# Side-chain recognition between a nanobody and a DUF1488 protein

The target is a DUF1488 domain-containing protein from Gammaproteobacteria, and the sequence used may be one domain of it. Its site joins an exposed strand edge to a helical surface, where hydrophobic side chains lie among charged ones.

Target sequence: MEFEDAASWDDKFSGVKFAAKAAGKRYIFAVSRSALIDFFQTADTKEQAFLNFEENRSRFERLATRRVVEEKLPHDDGPIVITYLICIEYQL

Starting nanobody: QLQLVESGGGLVQAGGSMRLSCAASGSISGYVMGWHRQAPGKQRELVAAIYGGRTFYDDSVKGRFTISRDNTKNTVYLQMNSLKVEDTAVYYCARLDSSSGGADYWGQGTQVTVSS

The two are predicted to dock like this:
Amino acid sequence: MEFEDAASWDDKFSGVKFAAKAAGKRYIFAVSRSALIDFFQTADTKEQAFLNFEENRSRFERLATRRVVEEKLPHDDGPIVITYLICIEYQL
Amino acid sequence: QLQLVESGGGLVQAGGSMRLSCAASGSISGYVMGWHRQAPGKQRELVAAIYGGRTFYDDSVKGRFTISRDNTKNTVYLQMNSLKVEDTAVYYCARLDSSSGGADYWGQGTQVTVSS
Repeated sequence: MEFEDAASWDDKFSGVKFAAKAAGKRYIFAVSRSALIDFFQTADTKEQAFLNFEENRSRFERLATRRVVEEKLPHDDGPIVITYLICIEYQL
Repeated sequence: QLQLVESGGGLVQAGGSMRLSCAASGSISGYVMGWHRQAPGKQRELVAAIYGGRTFYDDSVKGRFTISRDNTKNTVYLQMNSLKVEDTAVYYCARLDSSSGGADYWGQGTQVTVSS
């Protein structure tokens, strides 16, 4: 999967969205703020959630790839959500 | 002690464009740099950030604002296009550091006012 360099904050979801392309399809991923804060046990702010994502971006990208491949997730059924429990399950 | 100085703010009509600059007194290479804004009656919020070649945007500005940096000039830029009245705020440059829980250095801010 080829991940895009840009990421964004989605206020409605309350978390970080990022995206990748594979075989002409675009996949959108969303990491919840609670996953970012609770997994890394940091201050509960938008800035710190972003920093947790950015400092660990390659780990989230590998997890996202594994989820799509192993669960055969579609590109067009909304964002693929990465929760605290998903981080534990996939050994982030 | 890093000093950050914003410039480029002012008055602009809705639909217009403006470019903000943040000059740092020392190297910003290797750091996450951010632009925040504080609208009247609201809390200061992260609008955009940059780390190396990677960028981050709040959804409210995605597609309209572009953050960039020139490490040789120790300067961060925010190009703001298609400005809306709700973009009216004081814009702050910051250096972000997770060991500090967020921003560890702030500029004094530059006012951006978008009139209809």

All structures and effects on binding described here are computed rather than measured, and may be mistaken. Numbering runs sequentially along each chain, without an antibody scheme.

In the starting model, the binder's CDR2 pairs with the target strand at A7 and W9. Residues from all three CDRs and the framework cover the target helix bearing K46, E47, F50, L51, E54 and E55. Each variant is made from and compared with the working design, the best one so far.

## 1. S98L

Replacing S98 in CDR3 with leucine brings a large predicted loss. The serine rests against target L51 and hydrogen-bonds to E55. Leucine is bulkier and cannot make that bond, but the variant has no reliably modelled complex, so the cause is uncertain.

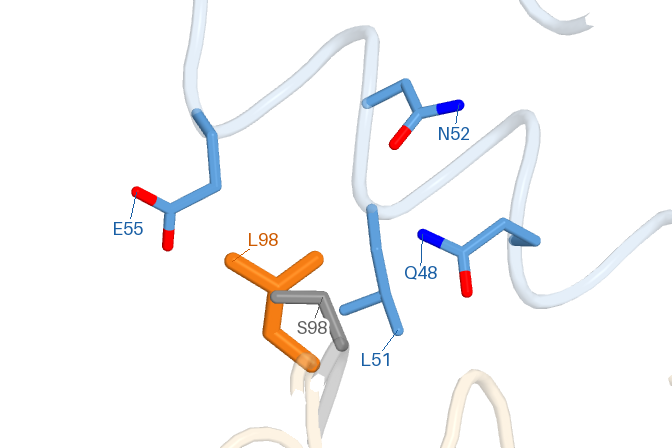
S98L, with the old side chain in gray, the new one in orange, and target Q48, L51, N52 and E55 in blue. Throughout, dashed lines are the polar contacts of just the one model drawn; the description keeps to bonds found in a majority of the models.

## 2. S98D

With S98D, predicted affinity is lower. Aspartate gives up the contact with target L51 and the hydrogen bond to E55, and sets its negative charge beside that glutamate. Repulsion is a likely contributor, and serine stays.

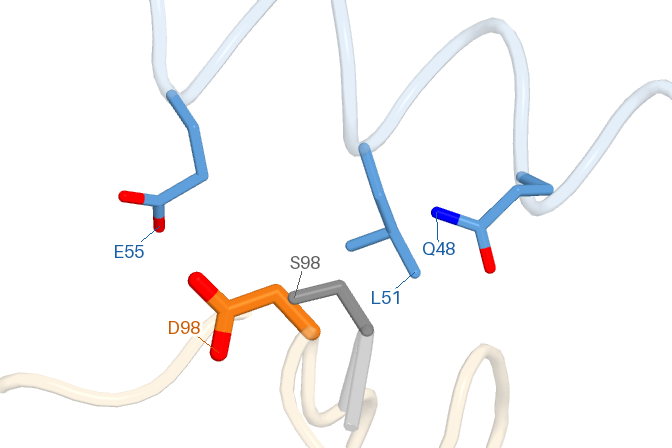
S98D beside target Q48, L51 and E55.

## 3. F56I

The CDR2 replacement F56I lowers predicted affinity sharply. Phenylalanine spans both parts of the site, touching target A7, S8, W9 and V16 in the strands and F50 in the helix. The shorter, beta-branched isoleucine may fit this junction poorly, though no dependable binding geometry emerges.

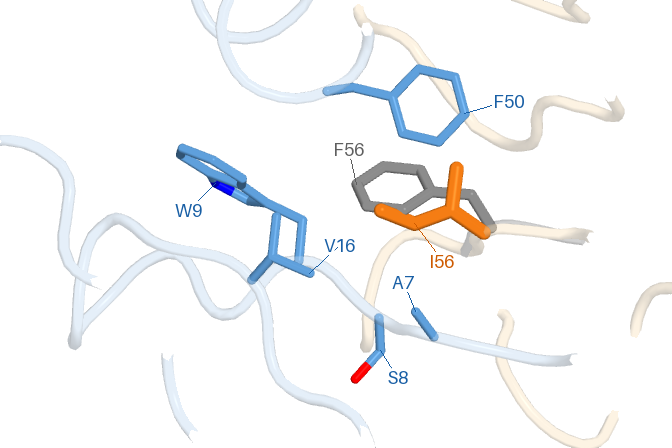
F56I among target A7, S8, W9, V16 and F50.

## 4. F56Y

F56Y gives a large predicted loss, and the binder cannot be placed with confidence. Tyrosine adds only a hydroxyl to the ring lying against target W9, V16 and F50. These largely nonpolar surroundings may offer it neither room nor a partner.

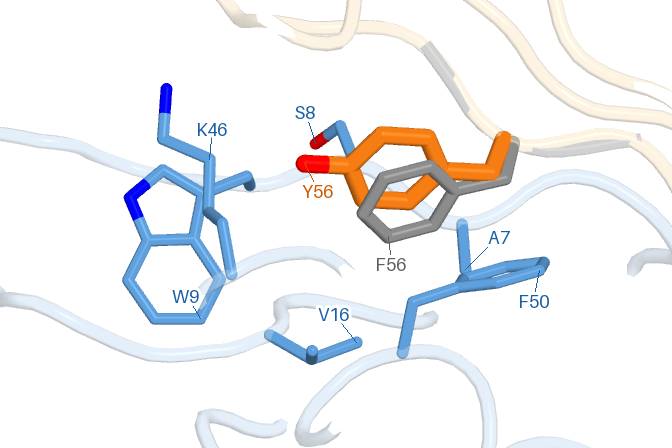
F56Y with target A7, S8, W9, V16, K46 and F50.

## 5. Y57M

Predicted affinity is higher with Y57M in CDR2. Both residues hydrogen-bond through their backbone to the backbone of target A7 and W9, as neighboring strands do in a sheet. These unchanged contacts do not explain the gain. M57 enters the working design.

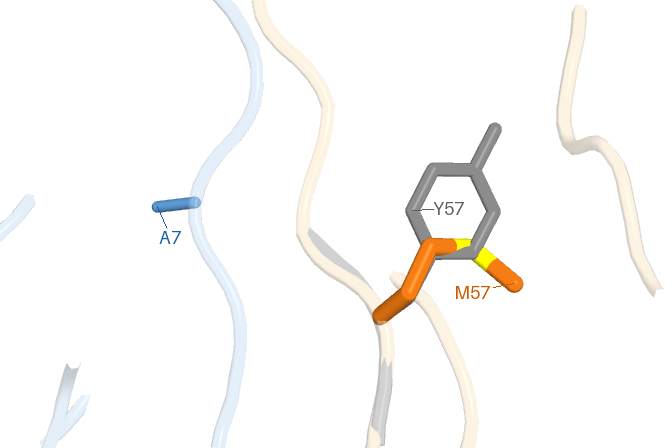
Y57M near target A7.

## 6. S98L and G102K

Together, the CDR3 replacements S98L and G102K produce a large predicted loss. In the working design, S98 hydrogen-bonds to target E55, while G102 grazes target E47, Q48 and L51. The variant yields no trustworthy arrangement. S98L alone fared similarly earlier, so the lysine's effect cannot be read.

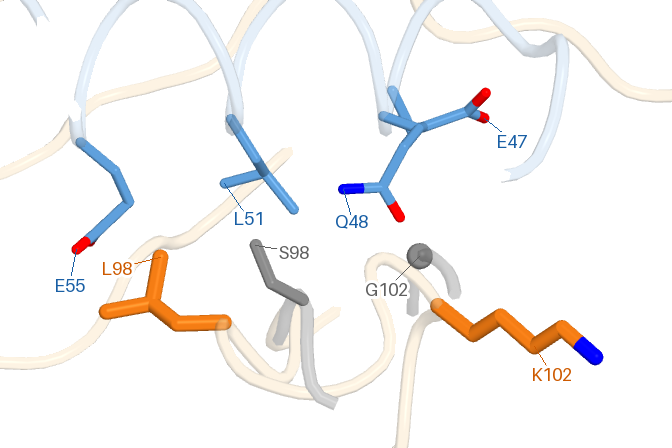
S98L and G102K with target E47, Q48, L51 and E55.

## 7. Y51K and S98P

Combining Y51K in CDR2 with S98P in CDR3 leaves predicted affinity about the same. Position 51 trades contact with target E54 for a salt bridge to E55, while proline touches E55 without serine's hydrogen bond. Elsewhere, binder L46 and D59 lose hydrogen bonds to target K46 and S8, respectively. Gains and losses may cancel, and the pair is not adopted.

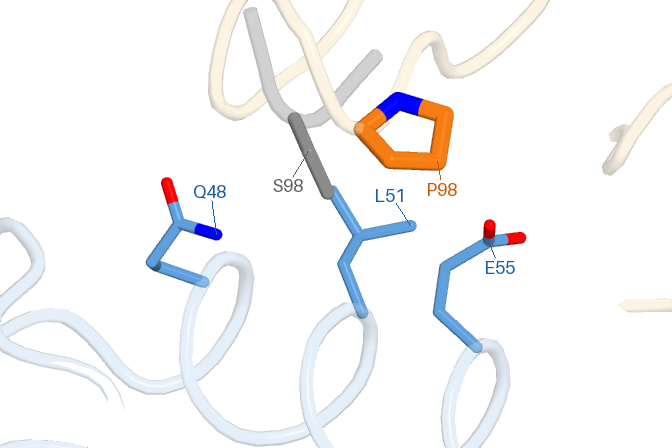
S98P beside target Q48, L51 and E55.

## 8. V32A and Y51K

V32A in CDR1, combined with Y51K, gives a predicted gain. Alanine keeps valine's contact with target F50 but no longer reaches L51, and lysine lies against target E54 as tyrosine did. Binder R54 gains a salt bridge to target D5, while binder L46 loses touch with F50.

A smaller residue at 32 may let the surfaces settle differently, and a positive charge may suit the acidic helix, but this variant cannot separate the two. Both are carried forward.

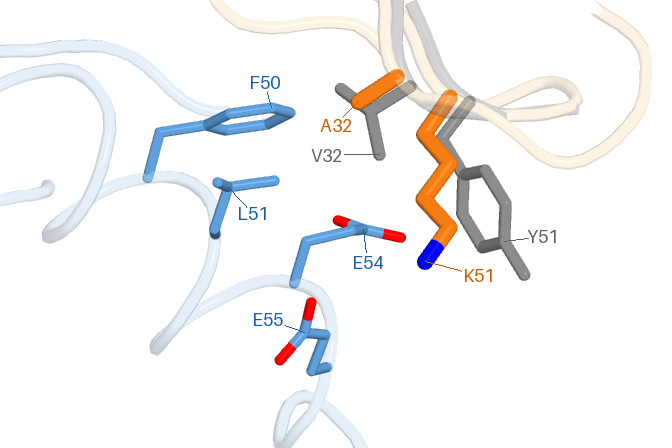
V32A and Y51K with target F50, L51, E54 and E55.

## 9. L96R

Predicted affinity is much lower with L96R in CDR3. Leucine covers target F50 and L51, a hydrophobic patch on the helix. Putting a long, charged side chain there is probably costly, although the modelled complex is too uncertain to show what arginine does.

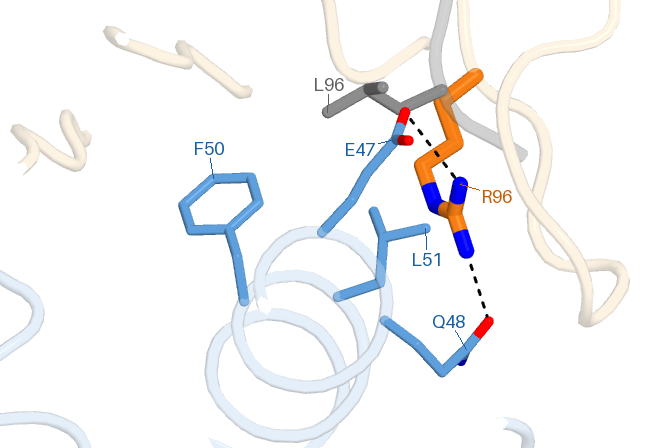
L96R near target E47, Q48, F50 and L51.

## 10. G101N and G102E

A large predicted loss follows G101N and G102E in CDR3. Asparagine makes fuller contact with target A43 and Q48 than glycine did, while glutamate only brushes Q48. Binder S98 loses a hydrogen bond to Q48, and binder F56 exchanges contact with target S8 for K46. The loop may need glycine's flexibility, or added negative charge may be unwelcome near target E47; neither replacement is isolated.

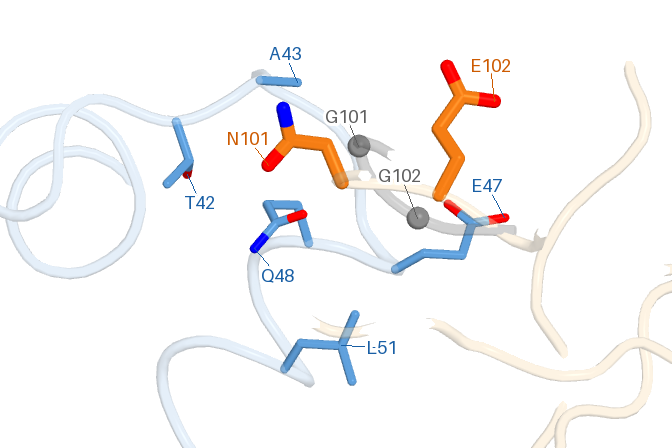
G101N and G102E with target T42, A43, E47, Q48 and L51.

## 11. F56M

F56M raises predicted affinity. Methionine retains the ring's contacts with target A7, S8, W9 and F50, though not V16. Binder K51 shifts from target E54 to F50, and binder D59 eases away from the like-charged target D10. A flexible, unbranched, nonpolar chain may fit the junction of strand and helix more comfortably than a rigid ring. M56 joins the working design.

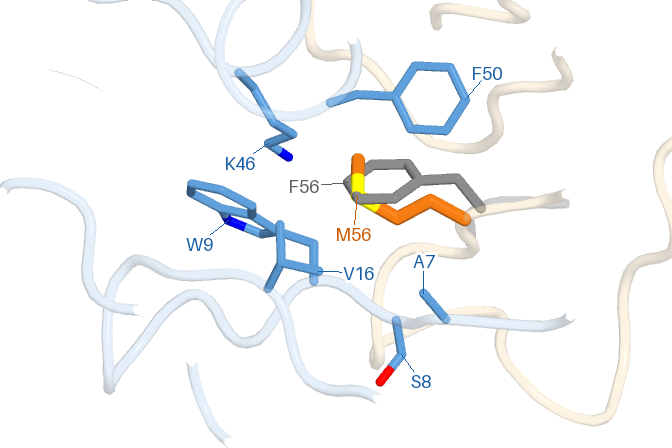
F56M among target A7, S8, W9, V16, K46 and F50.

## 12. T55Q

T55Q in CDR2 results in a predicted loss. The backbone hydrogen bond to target A7 persists and glutamine adds contact with A6, so the contacts offer no explanation. Threonine's preference for extended backbone conformations may matter, and it is retained.

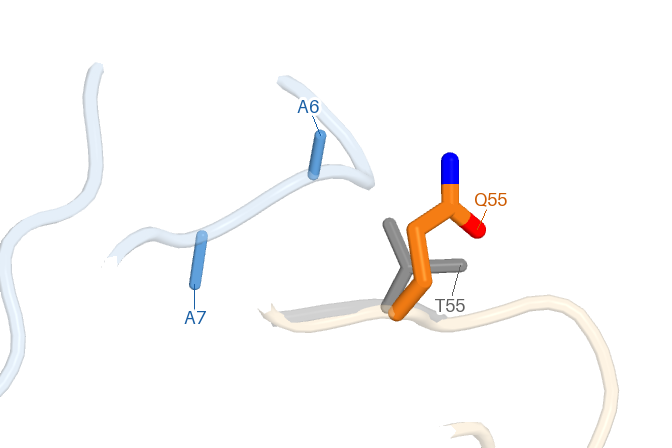
T55Q beside target A6 and A7.

## 13. K51Y

Restoring tyrosine with K51Y makes little difference to predicted affinity. Lysine touches target F50, whereas the ring also reaches L51, E54 and E55, so broader contact need not bring a benefit. The result hints that V32A mattered in variant 8, although position 56 has changed since then. The working design keeps K51.

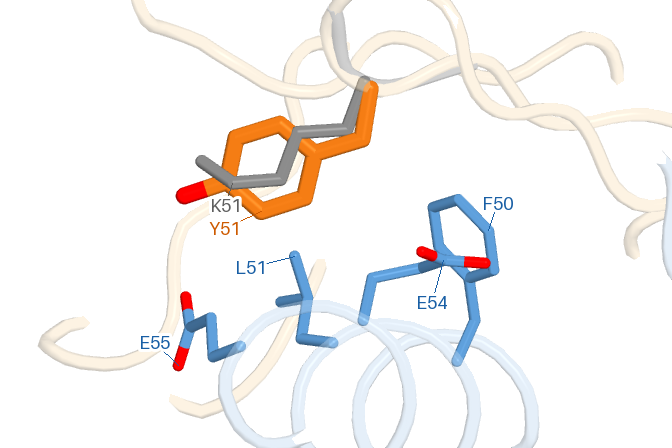
K51Y with target F50, L51, E54 and E55.

## 14. M56A

With M56A, predicted affinity falls steeply. Alanine still touches target A7, W9 and F50 but loses S8. In the framework, binder H36 loses packing against target E47, and binder L46 loses its backbone hydrogen bond to target K46. A methyl group probably underfills the junction, with effects that spread across the interface.

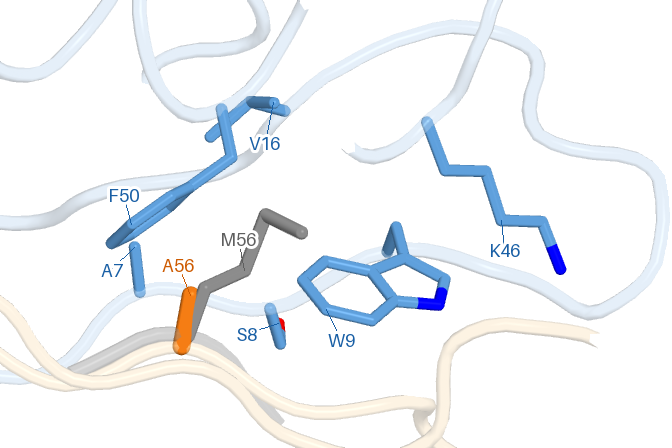
M56A among target A7, S8, W9, V16, K46 and F50.

## 15. M57F and G101Q

The pairing of M57F in CDR2 with G101Q in CDR3 has lower predicted affinity. Phenylalanine preserves the backbone bonds to target A7 and W9. Where glycine only skimmed target A43, T45 and Q48, glutamine rests on A43 and hydrogen-bonds to its backbone. These contacts do not account for the loss, and neither replacement is kept.

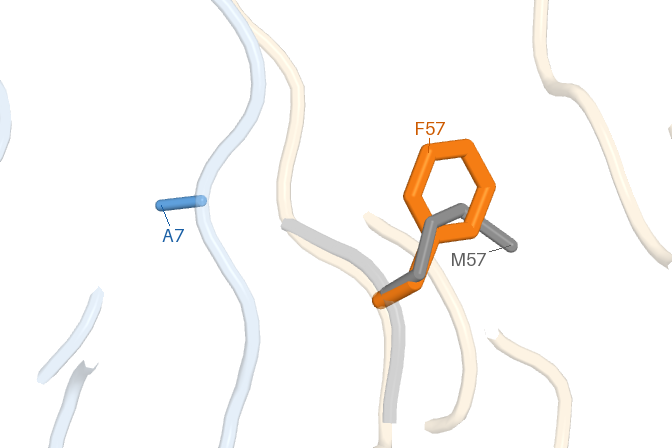
M57F near target A7.

## 16. M56L and S98L

M56L and S98L together give a predicted loss. L56 keeps methionine's contacts and adds target V16. L98 lies against target L51 and E55, replacing serine's hydrogen bonds to Q48 and E55, while binder K51 gains a salt bridge to E55. Variant 1 makes S98L a plausible cause, but leucine at 56 remains untested on its own.

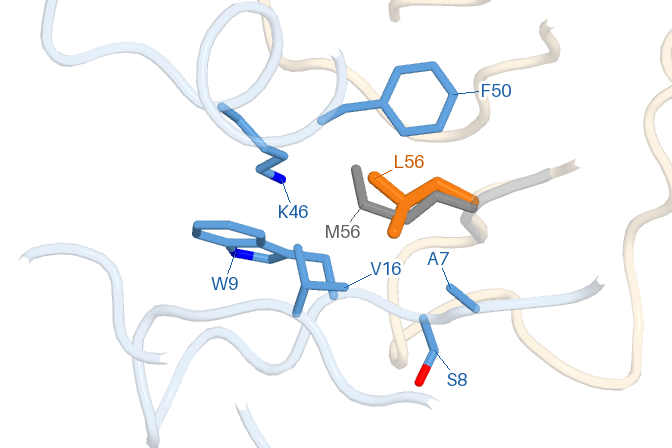
M56L with target A7, S8, W9, V16, K46 and F50.

## 17. D58R

Reversing a CDR2 charge with D58R causes a large predicted loss. Aspartate forms a salt bridge with target K46, despite lying near the acidic target D11. Arginine might suit D11 but would forfeit the bridge and face a positive lysine. This suggests that K46 is the more important partner, though the variant has no credible docked model to confirm it.

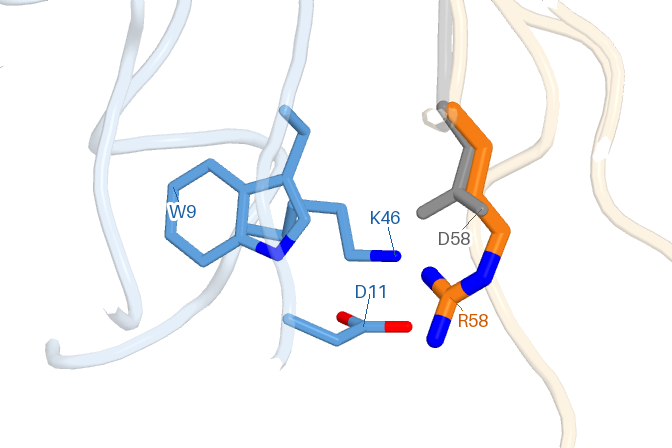
D58R, with the variant laid onto the earlier design's pose, beside target W9, D11 and K46.

## 18. M57F

On its own, M57F lowers predicted affinity, so it could account for the loss in variant 15. Backbone pairing with target A7 and W9 is again unchanged. Methionine is thus favored over both aromatic residues tried here, for a reason the contacts do not reveal.

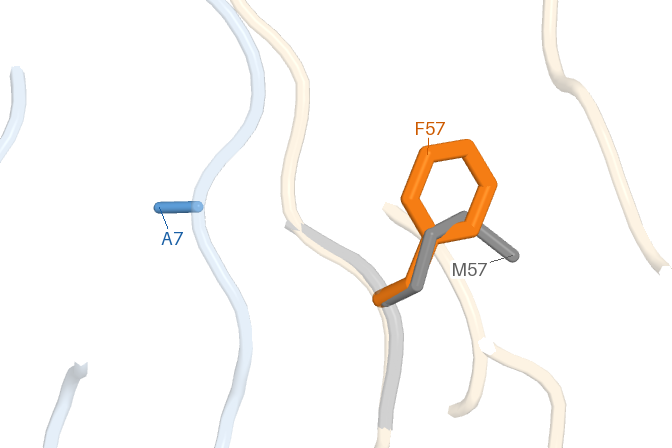
M57F beside target A7.

## 19. M56Y

Predicted affinity is far lower with M56Y. Tyrosine touches target S8, W9 and F50 but loses A7. Binder L46 also loses its backbone hydrogen bond to target K46, and binder K51 leaves F50. As in variant 4, a rigid ring with a polar tip appears ill suited to this junction.

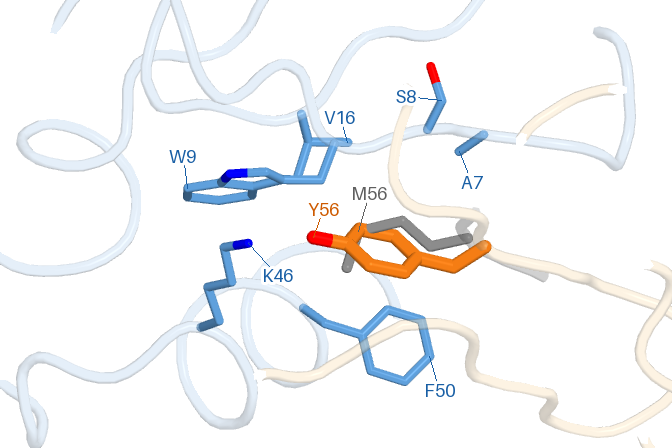
M56Y among target A7, S8, W9, V16, K46 and F50.

## The resulting design

The best design overall is variant 11, which carries V32A, Y51K, F56M and Y57M. Its predicted affinity is much higher than that of the starting nanobody, and its interface is modelled with confidence.

Final sequence: QLQLVESGGGLVQAGGSMRLSCAASGSISGYAMGWHRQAPGKQRELVAAIKGGRTMMDDSVKGRFTISRDNTKNTVYLQMNSLKVEDTAVYYCARLDSSSGGADYWGQGTQVTVSS

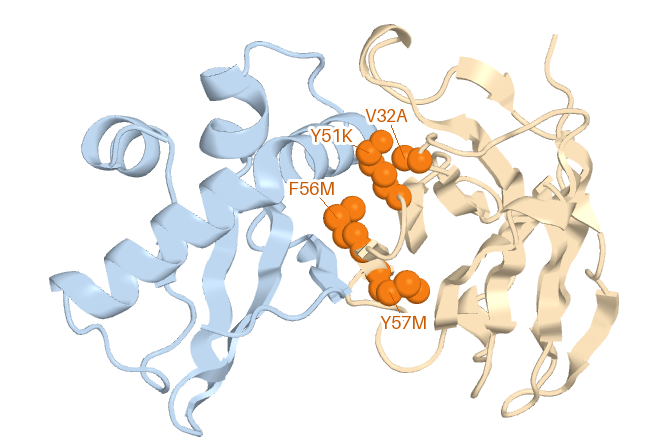
The whole final complex, with the target in pale blue, the binder in pale orange, and the side chains that differ from the start as orange spheres.

## What this target wants from a binder

The predictions favor a CDR2 that runs along the target's strand edge, with the backbone of binder residues 55, 57 and neighboring 59 bonded to target A7 and W9. Side chains matter even here: threonine is preferred to glutamine at 55, and methionine to tyrosine or phenylalanine at 57. Binder position 56 fills the junction between target W9 and F50, where methionine does best and phenylalanine is workable.

Along the helix, the favored binder has hydrophobic L96 over target F50 and L51, acidic D58 opposite target K46, and small, polar S98 beside target Q48 and E55. Alanine at 32 is accommodated with either lysine or tyrosine at 51. Binder H36, L46 and R54 supply further polar contacts but were never varied.

The predictions argue against alanine, isoleucine or tyrosine at 56, arginine at 58 or 96, and aspartate or leucine at 98. They give no reason to abandon the glycines at 101 and 102, although these were replaced only in combination with other changes.